# Side-chain swaps in a minibinder against a Leptospira regulatory factor

The target is a putative anti-anti-sigma regulatory factor from Leptospira.

Target sequence: MNPKVFRLDSVDLNVRIKMVTELTTEKSYLIESNRLDLYSAQGLEEEMTKLFQKGMSVIYIDFSNVEEVSSAVLGLFLYKKVMFQKQGVRLFLINVKPQIQKILKILHLSGHLLP

Starting binder sequence: MSRRERIRRRARRRPLSEESIERFYRRHLRDVEPSEEGKRRAEERKRDGFPLAEDFRRRDGTDVVTYVDAEENVLYGEEVDGDEVEVERVYLDD

Modelled complex:
Amino acid sequence: MNPKVFRLDSVDLNVRIKMVTELTTEKSYLIESNRLDLYSAQGLEEEMTKLFQKGMSVIYIDFSNVEEVSSAVLGLFLYKKVMFQKQGVRLFLINVKPQIQKILKILHLSGHLLP
Amino acid sequence: MSRRERIRRRARRRPLSEESIERFYRRHLRDVEPSEEGKRRAEERKRDGFPLAEDFRRRDGTDVVTYVDAEENVLYGEEVDGDEVEVERVYLDD
Repeated sequence: MNPKVFRLDSVDLNVRIKMVTELTTEKSYLIESNRLDLYSAQGLEEEMTKLFQKGMSVIYIDFSNVEEVSSAVLGLFLYKKVMFQKQGVRLFLINVKPQIQKILKILHLSGHLLP
Repeated sequence: MSRRERIRRRARRRPLSEESIERFYRRHLRDVEPSEEGKRRAEERKRDGFPLAEDFRRRDGTDVVTYVDAEENVLYGEEVDGDEVEVERVYLDD
């Protein structure tokens, strides 16, 4: 037990750690917008960070509603993918519509962003 | 085109890495807000063959443009700061 935990006693830290390690190793986030640009994706980065929990292995971003995506949002996903990878967490886009899959393939992003 | 304009429009080509995408995020994606001028520029770039182009404005007033060049497999970010334009290129292919 580390007695140097902050204002809270060590019980709160241990409970939080146990809850994270006993939760699912996978999480899924549904994007509700048809058009995903940086403006419609405001808060998306924060939401992806909220999905992160210690001990998880993969986060899925569900693209089933997404019909258009901007370069800024692709950059954001690449950034988050790299940051999550540093923590041992994989980030993937799933249920990507054919037209977007084609764009990702042409841009050589399929290997980075699709499972 | 003048030498200054060429330098202003050129960027170091950086392979996709932790450092390059973090720099791209920091310079072009963080703390942005809608810009009418940016939206207009993004539409021009879409018509010029960059269908994923997007422009916005950082809170400090800098205009920023992102786009993808499928022929070069590059994610671009451009900043405009008075008389200077900084361009970042992140190479997406391994």

All structures and outcomes here are computed predictions that have not been tested by experiment.

## The binder's second helix and the surrounding contacts

The first mutant carries L29K. In the starting design, our initial template, L29 sits on the binder's second helix and rests against target A72 and G75. Predicted binding is much weaker, and the mutant cannot be placed reliably on the target. Alanine and glycine offer a nonpolar surface that probably suits leucine but gives lysine's charge no partner.

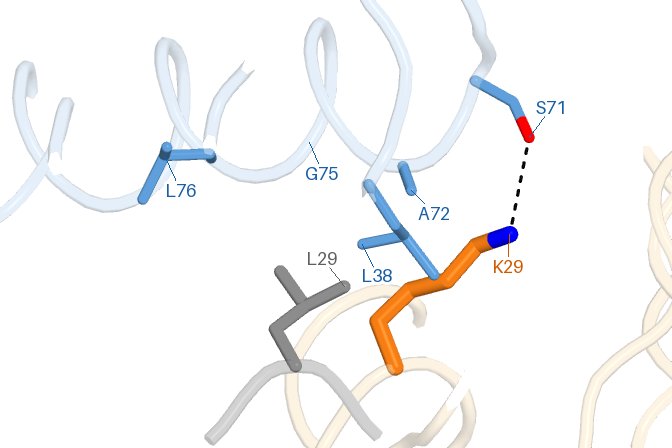
L29K near target A72, G75 and L76, with the old side chain in gray, the new one in orange and target residues in blue. The close-ups each come from a single predicted structure, whose polar contacts are dashed; the description keeps to bonds found in a majority of the models.

L16M changes a binder loop residue that only grazes target L78 and H112. The modelled interaction gets weaker, with no dependable binding arrangement. Such light contacts do not explain why exchanging two hydrophobic side chains should matter.

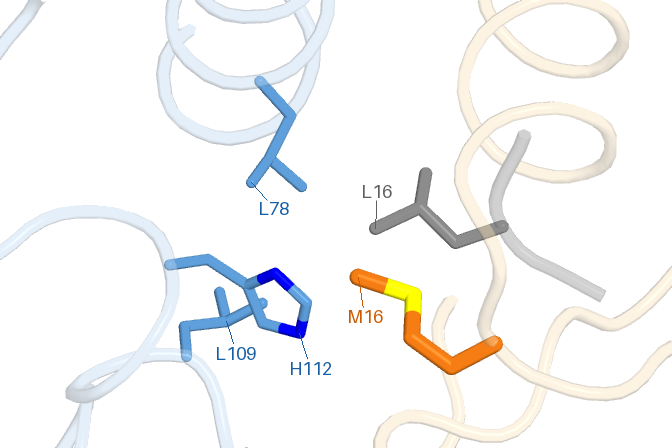
L16M with target L78, L109 and H112.

E54M alters the binder's second strand. E54 lies against target S70 and the similarly charged D37, and hydrogen-bonds to S70 and the backbone of L38. The calculation strongly disfavors the swap and finds no convincing complex. Methionine removes the charge repulsion but cannot replace the hydrogen bonds, which seem to matter more.

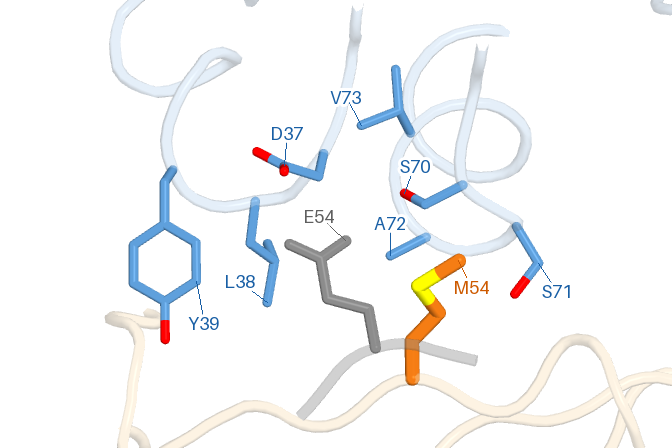
E54M with target D37, L38 and S70.

Y25F removes the hydroxyl from a ring on the binder's second helix that touches target E45, L76 and Y79. The swap is predicted to be very damaging, leaving the binder's position uncertain. Since the ring remains, the hydroxyl is the likely missing piece, perhaps as a polar partner for target E45.

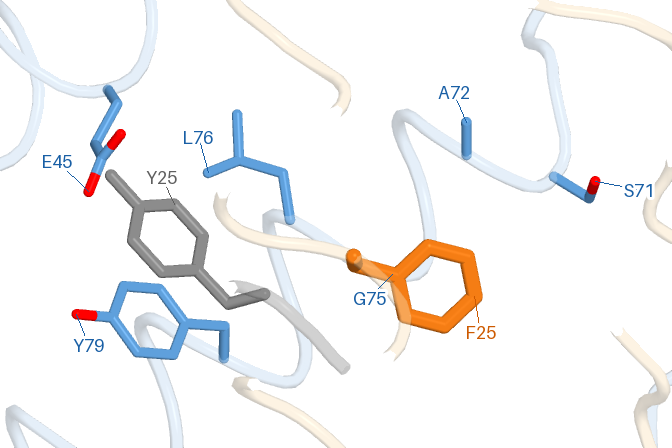
Y25F among target E45, L76 and Y79.

F56A trims a ring on the binder's second strand that lies against target L38 and Y39. Predicted binding is much stronger, and this mutant becomes the template. A56 only brushes target L38. Meanwhile, binder T66 trades its backbone hydrogen bond to target S71 for packing, and the backbone of binder V68 gains a bond to that serine. The bulky ring may have kept the neighboring strand from seating well.

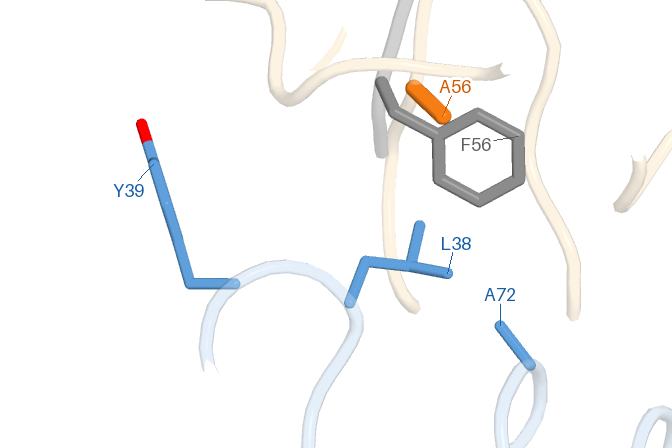
F56A with target L38, Y39 and A72.

With A56 in place, E22Y replaces a glutamate on the binder's second helix that touches target Y79 and M83. The modelled interaction gets far weaker, and no trustworthy complex emerges. A ring might seem suited to those neighbors, so the contacts leave the loss unexplained.

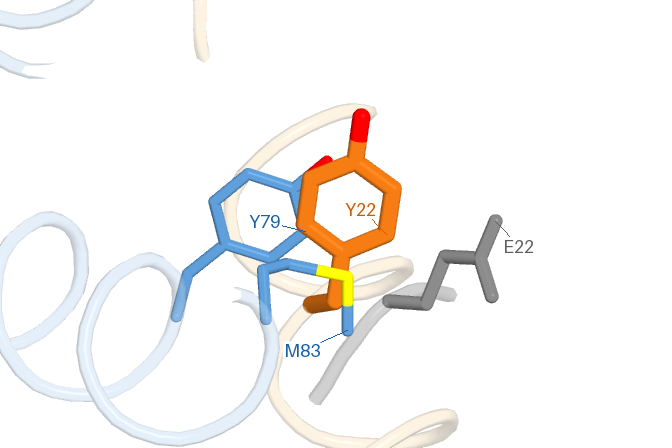
E22Y, overlaid on the template's pose, with target Y79 and M83.

## Around target Y39, E45 and H108

P34F changes a binder loop proline that leans on target Y39. The swap is heavily disfavored by the calculation, which cannot settle on a placement. Proline restricts the backbone, and phenylalanine may both loosen this loop and crowd the target's tyrosine.

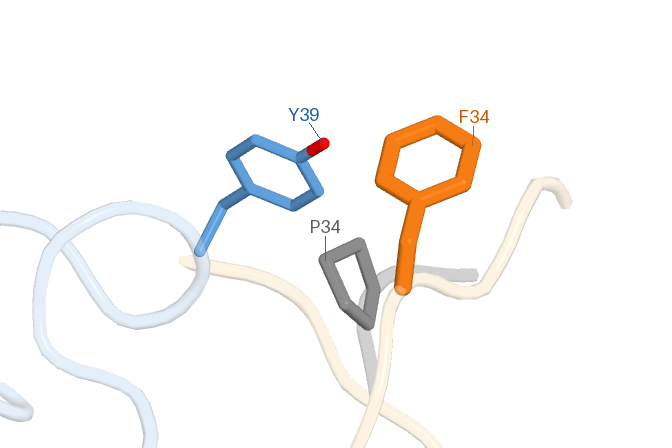
P34F beside target Y39.

Y25F returns, now on the template containing A56, where binder Y25 hydrogen-bonds to target E45 as well as touching E45, L76 and Y79. Predicted binding is again much weaker. F25 keeps the packing but loses the hydrogen bond, which supports the inference that the hydroxyl matters.

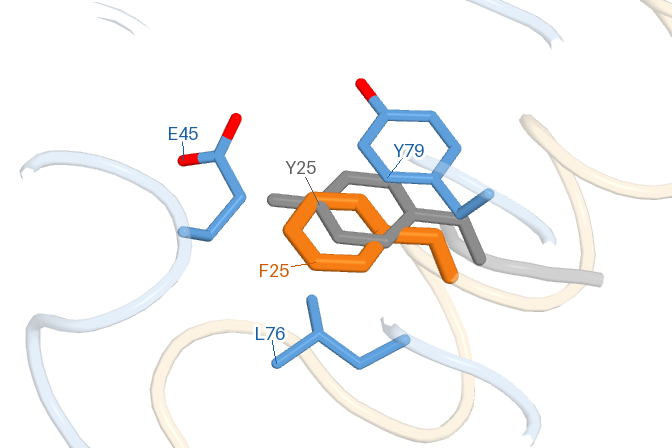
Y25F with target E45, L76 and Y79.

N73L replaces a binder loop asparagine that touches and hydrogen-bonds to target H108. This is predicted to be highly damaging. Leucine contacts target L107 and H108 without the bond. Farther away, binder Y25 loses its bond to target E45, and binder T66 stops packing against target S71 and A72, suggesting that the binder shifts to accommodate leucine.

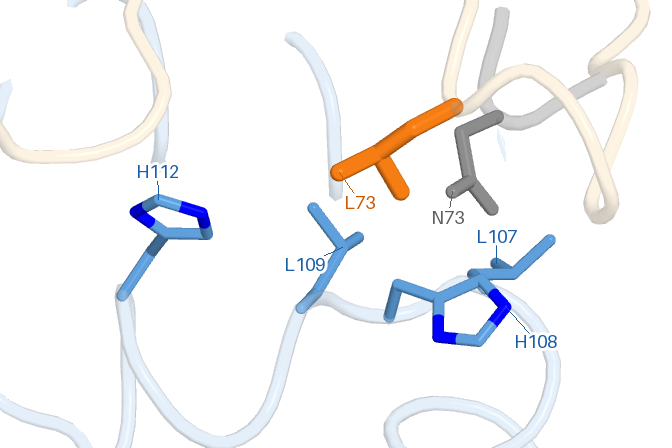
N73L with target L107, H108 and L109.

E54F puts a ring on the binder's second strand, where E54 touches target D37, L38, S70 and A72 and bonds to S70 and the L38 backbone. The modelled interaction gets much weaker, with no reliable bound structure. Both a flexible and an aromatic hydrophobe fare badly here, pointing to a need for glutamate's hydrogen-bond acceptors.

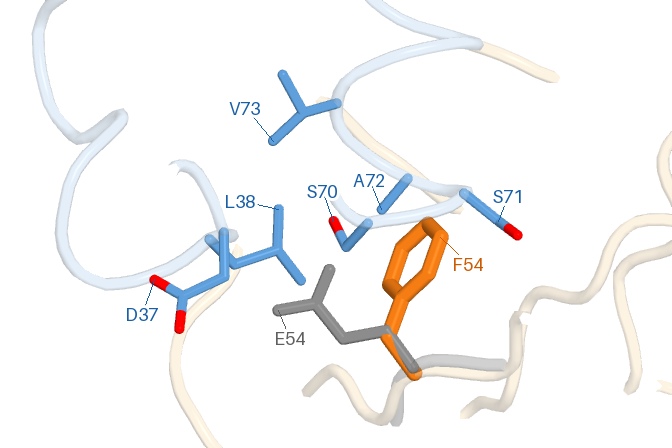
E54F, overlaid on the template's pose, with target D37, L38 and S70.

N73V exchanges the binder asparagine that bonds to target H108 for valine. Predicted binding is far weaker, and the mutant has no well-defined position. Valine cannot supply that bond, and its branching next to the backbone may suit the loop poorly.

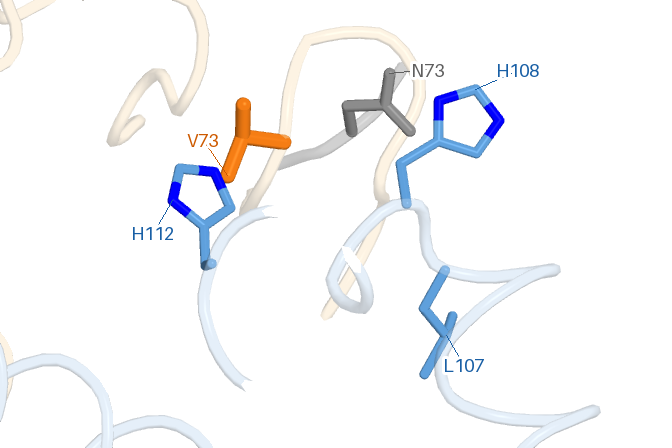
N73V, overlaid on the template's pose, with target L107 and H108.

N73P puts proline in place of the same binder asparagine, the partner of target H108. The calculation favors this swap, and it joins F56A in the template. P73 rests against target L107 and H108. Binder L52 gains contact with target S70 and binder T66 gains hydrogen bonds to target S71, although binder V68 loses its bond there and binder V32 leaves target L38.

Leucine reaches the same neighbors as proline, and both lack asparagine's bond, so those contacts alone cannot explain the difference. Proline probably holds the loop in a useful shape.

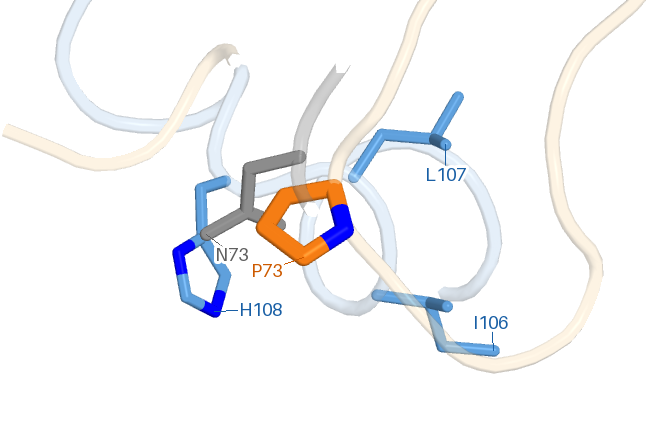
N73P with target I106, L107 and H108.

## The binder's loops and strands

L52F enlarges a binder loop residue that touches target S70 and S71 and hydrogen-bonds through its backbone to S71. Against the template containing P73, predicted binding is much weaker. F52 reaches target I103 but retains only part of the bonding to S71. Binder E54 loses packing against target S70 and A72, and binder T66 loses a bond to target S71. The ring appears to disturb this closely fitted region.

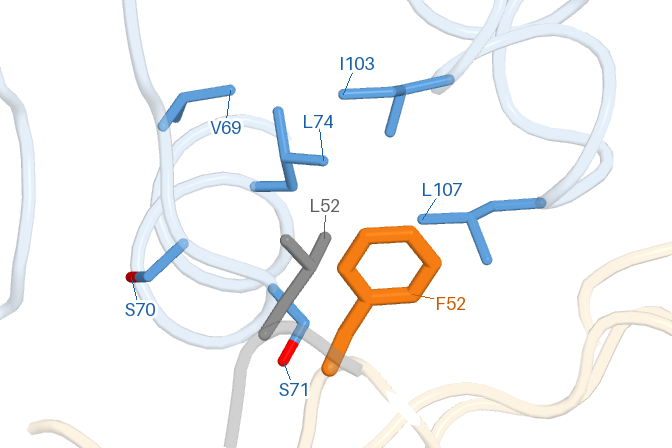
L52F with target S70, S71 and I103.

L16R introduces a charge where the binder's loop leucine now rests against target L78. The calculation strongly disfavors it. Arginine finds no lasting partner and, despite some new contacts elsewhere, the bonds from binder Y25 to target E45 and from the binder's E33 backbone to target Y39 disappear. Together with the methionine result, this suggests that leucine's compact shape suits the site better than longer, flexible chains.

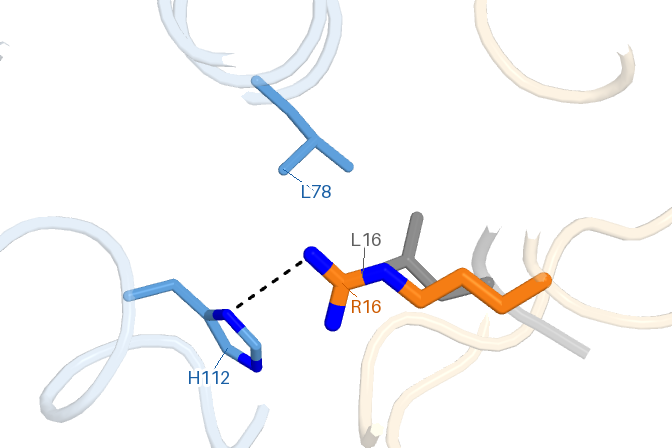
L16R with target L78 and H112.

G61R adds a side chain on the binder's third strand, where glycine has no persistent contact with the target. The swap is predicted to be severely damaging, and no credible complex results. Interface contacts offer no explanation, though the binder's own fold may need glycine's small size or backbone freedom.

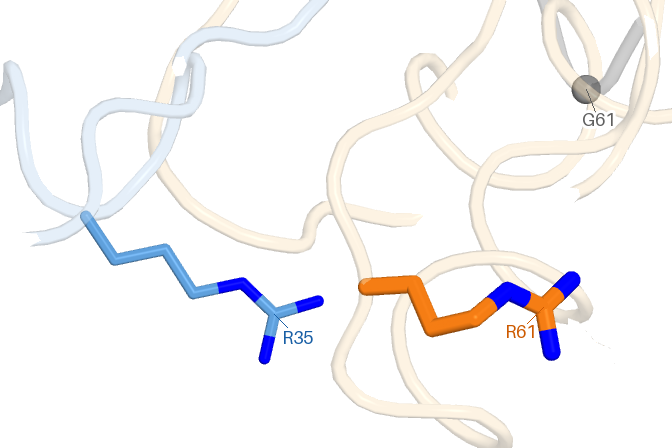
G61R, overlaid on the template's pose, with target R35.

V74A shortens a residue on the binder's fourth strand that just skims target L107. The modelled interaction gets stronger, so the template now carries A56, P73 and A74. Alanine makes no sustained target contact. Elsewhere, binder E22 gains packing against target M83 and a salt bridge to target K86, while binder L16, Y25 and T66 lose packing against target L78, E45 and A72, respectively. The benefit is probably indirect, through a small change in how the binder sits.

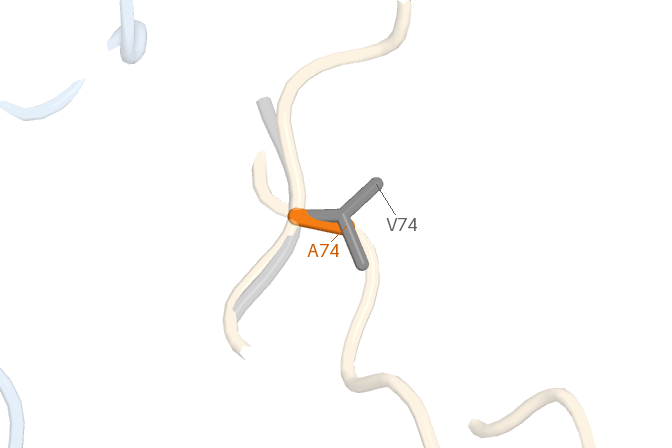
V74A on the binder, with no target residue near enough to draw.

D55E lengthens a residue on the binder's second strand whose backbone hydrogen-bonds to target Y39. The swap is predicted to be tolerated, with essentially no change, and the template keeps D55. E55 has no stable target contact and binder L29 leaves target L76, but binder L92 and D94 pick up contacts with target H108. These gains and losses may cancel.

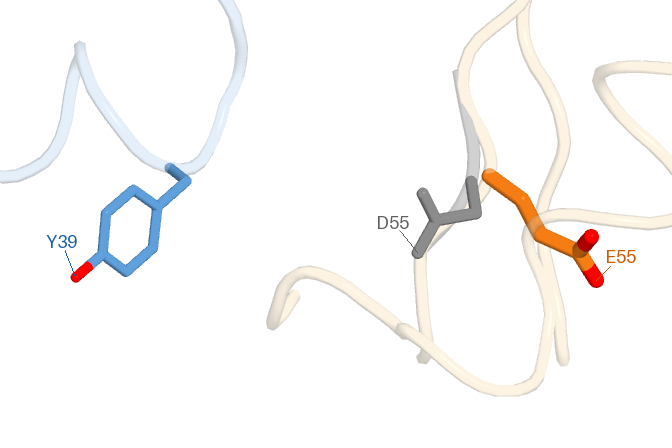
D55E beside target Y39.

## The patch at target L78, Y79 and V82

I21H changes an isoleucine on the binder's second helix that nestles against target L78, Y79 and V82. Predicted binding is far weaker, and the binder's placement becomes uncertain. Histidine's flat, polar ring is probably a poor match for this hydrophobic patch.

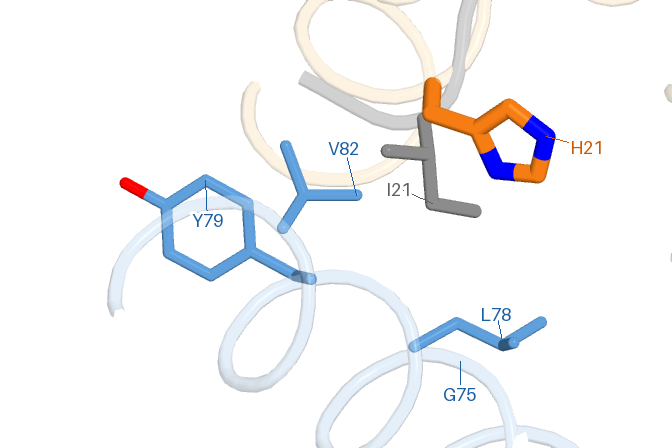
I21H, overlaid on the template's pose, with target L78, Y79 and V82.

I21F offers a nonpolar ring where binder I21 meets target L78, Y79 and V82. The modelled interaction gets much weaker. F21 touches target L76 and Y79, giving up L78 and V82, and binder L16, E18 and E22 lose contact with target H112, V82 and M83, respectively. With both rings disfavored, the patch seems to select for shape as well as hydrophobicity.

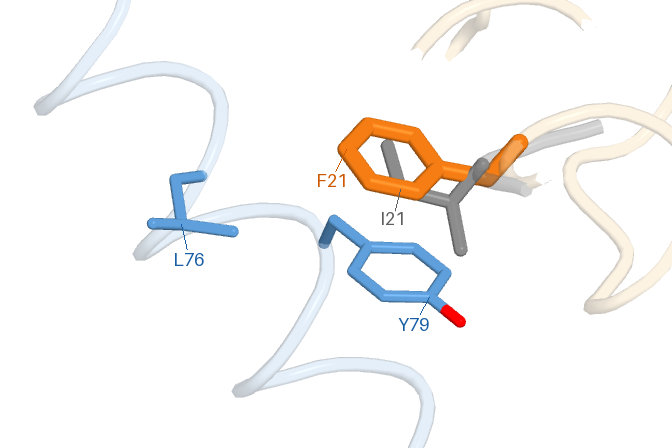
I21F with target L76 and Y79, the template binder overlaid on the mutant's pose.

## What this target wants from a binder

The best design in the series combines F56A, N73P and V74A, and its predicted binding is much stronger than that of the starting design.

Final binder sequence: MSRRERIRRRARRRPLSEESIERFYRRHLRDVEPSEEGKRRAEERKRDGFPLAEDARRRDGTDVVTYVDAEEPALYGEEVDGDEVEVERVYLDD

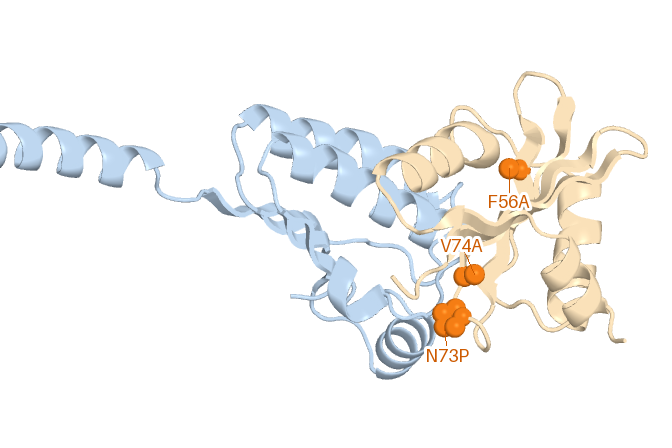
The whole final complex, with the target in pale blue, the binder in pale orange and side chains that differ from the start as orange spheres.

Along the binder's second helix, the predictions favor branched aliphatic side chains: I21 against target L78, Y79 and V82, and L29 against target A72, G75 and L76. Between them, binder Y25 supplies both a ring for packing and a hydroxyl for target E45, while binder E22 pairs with target K86.

Around target L38, Y39, S70 and S71, the calculation prefers a close, hydrogen-bonded fit involving binder L52, E54 and T66. Glutamate at binder position 54 is favored over the hydrophobic replacements tried, despite nearby target D37. In the binder's loops, the preferred residues are leucine at 16 and 52, proline at 34 against target Y39, and proline at 73 against target L107 and H108. Small residues are favored at binder positions 56, 61 and 74, which have little or no direct contact in the final design.

The predictions argue against aromatic rings at binder positions 21, 22, 34, 52, 54 and 56, long positive side chains at 16, 29 and 61, and leucine or valine at 73. Overall, they favor compact side chains that preserve the hydrogen bonds over extra bulk that reaches for more contact.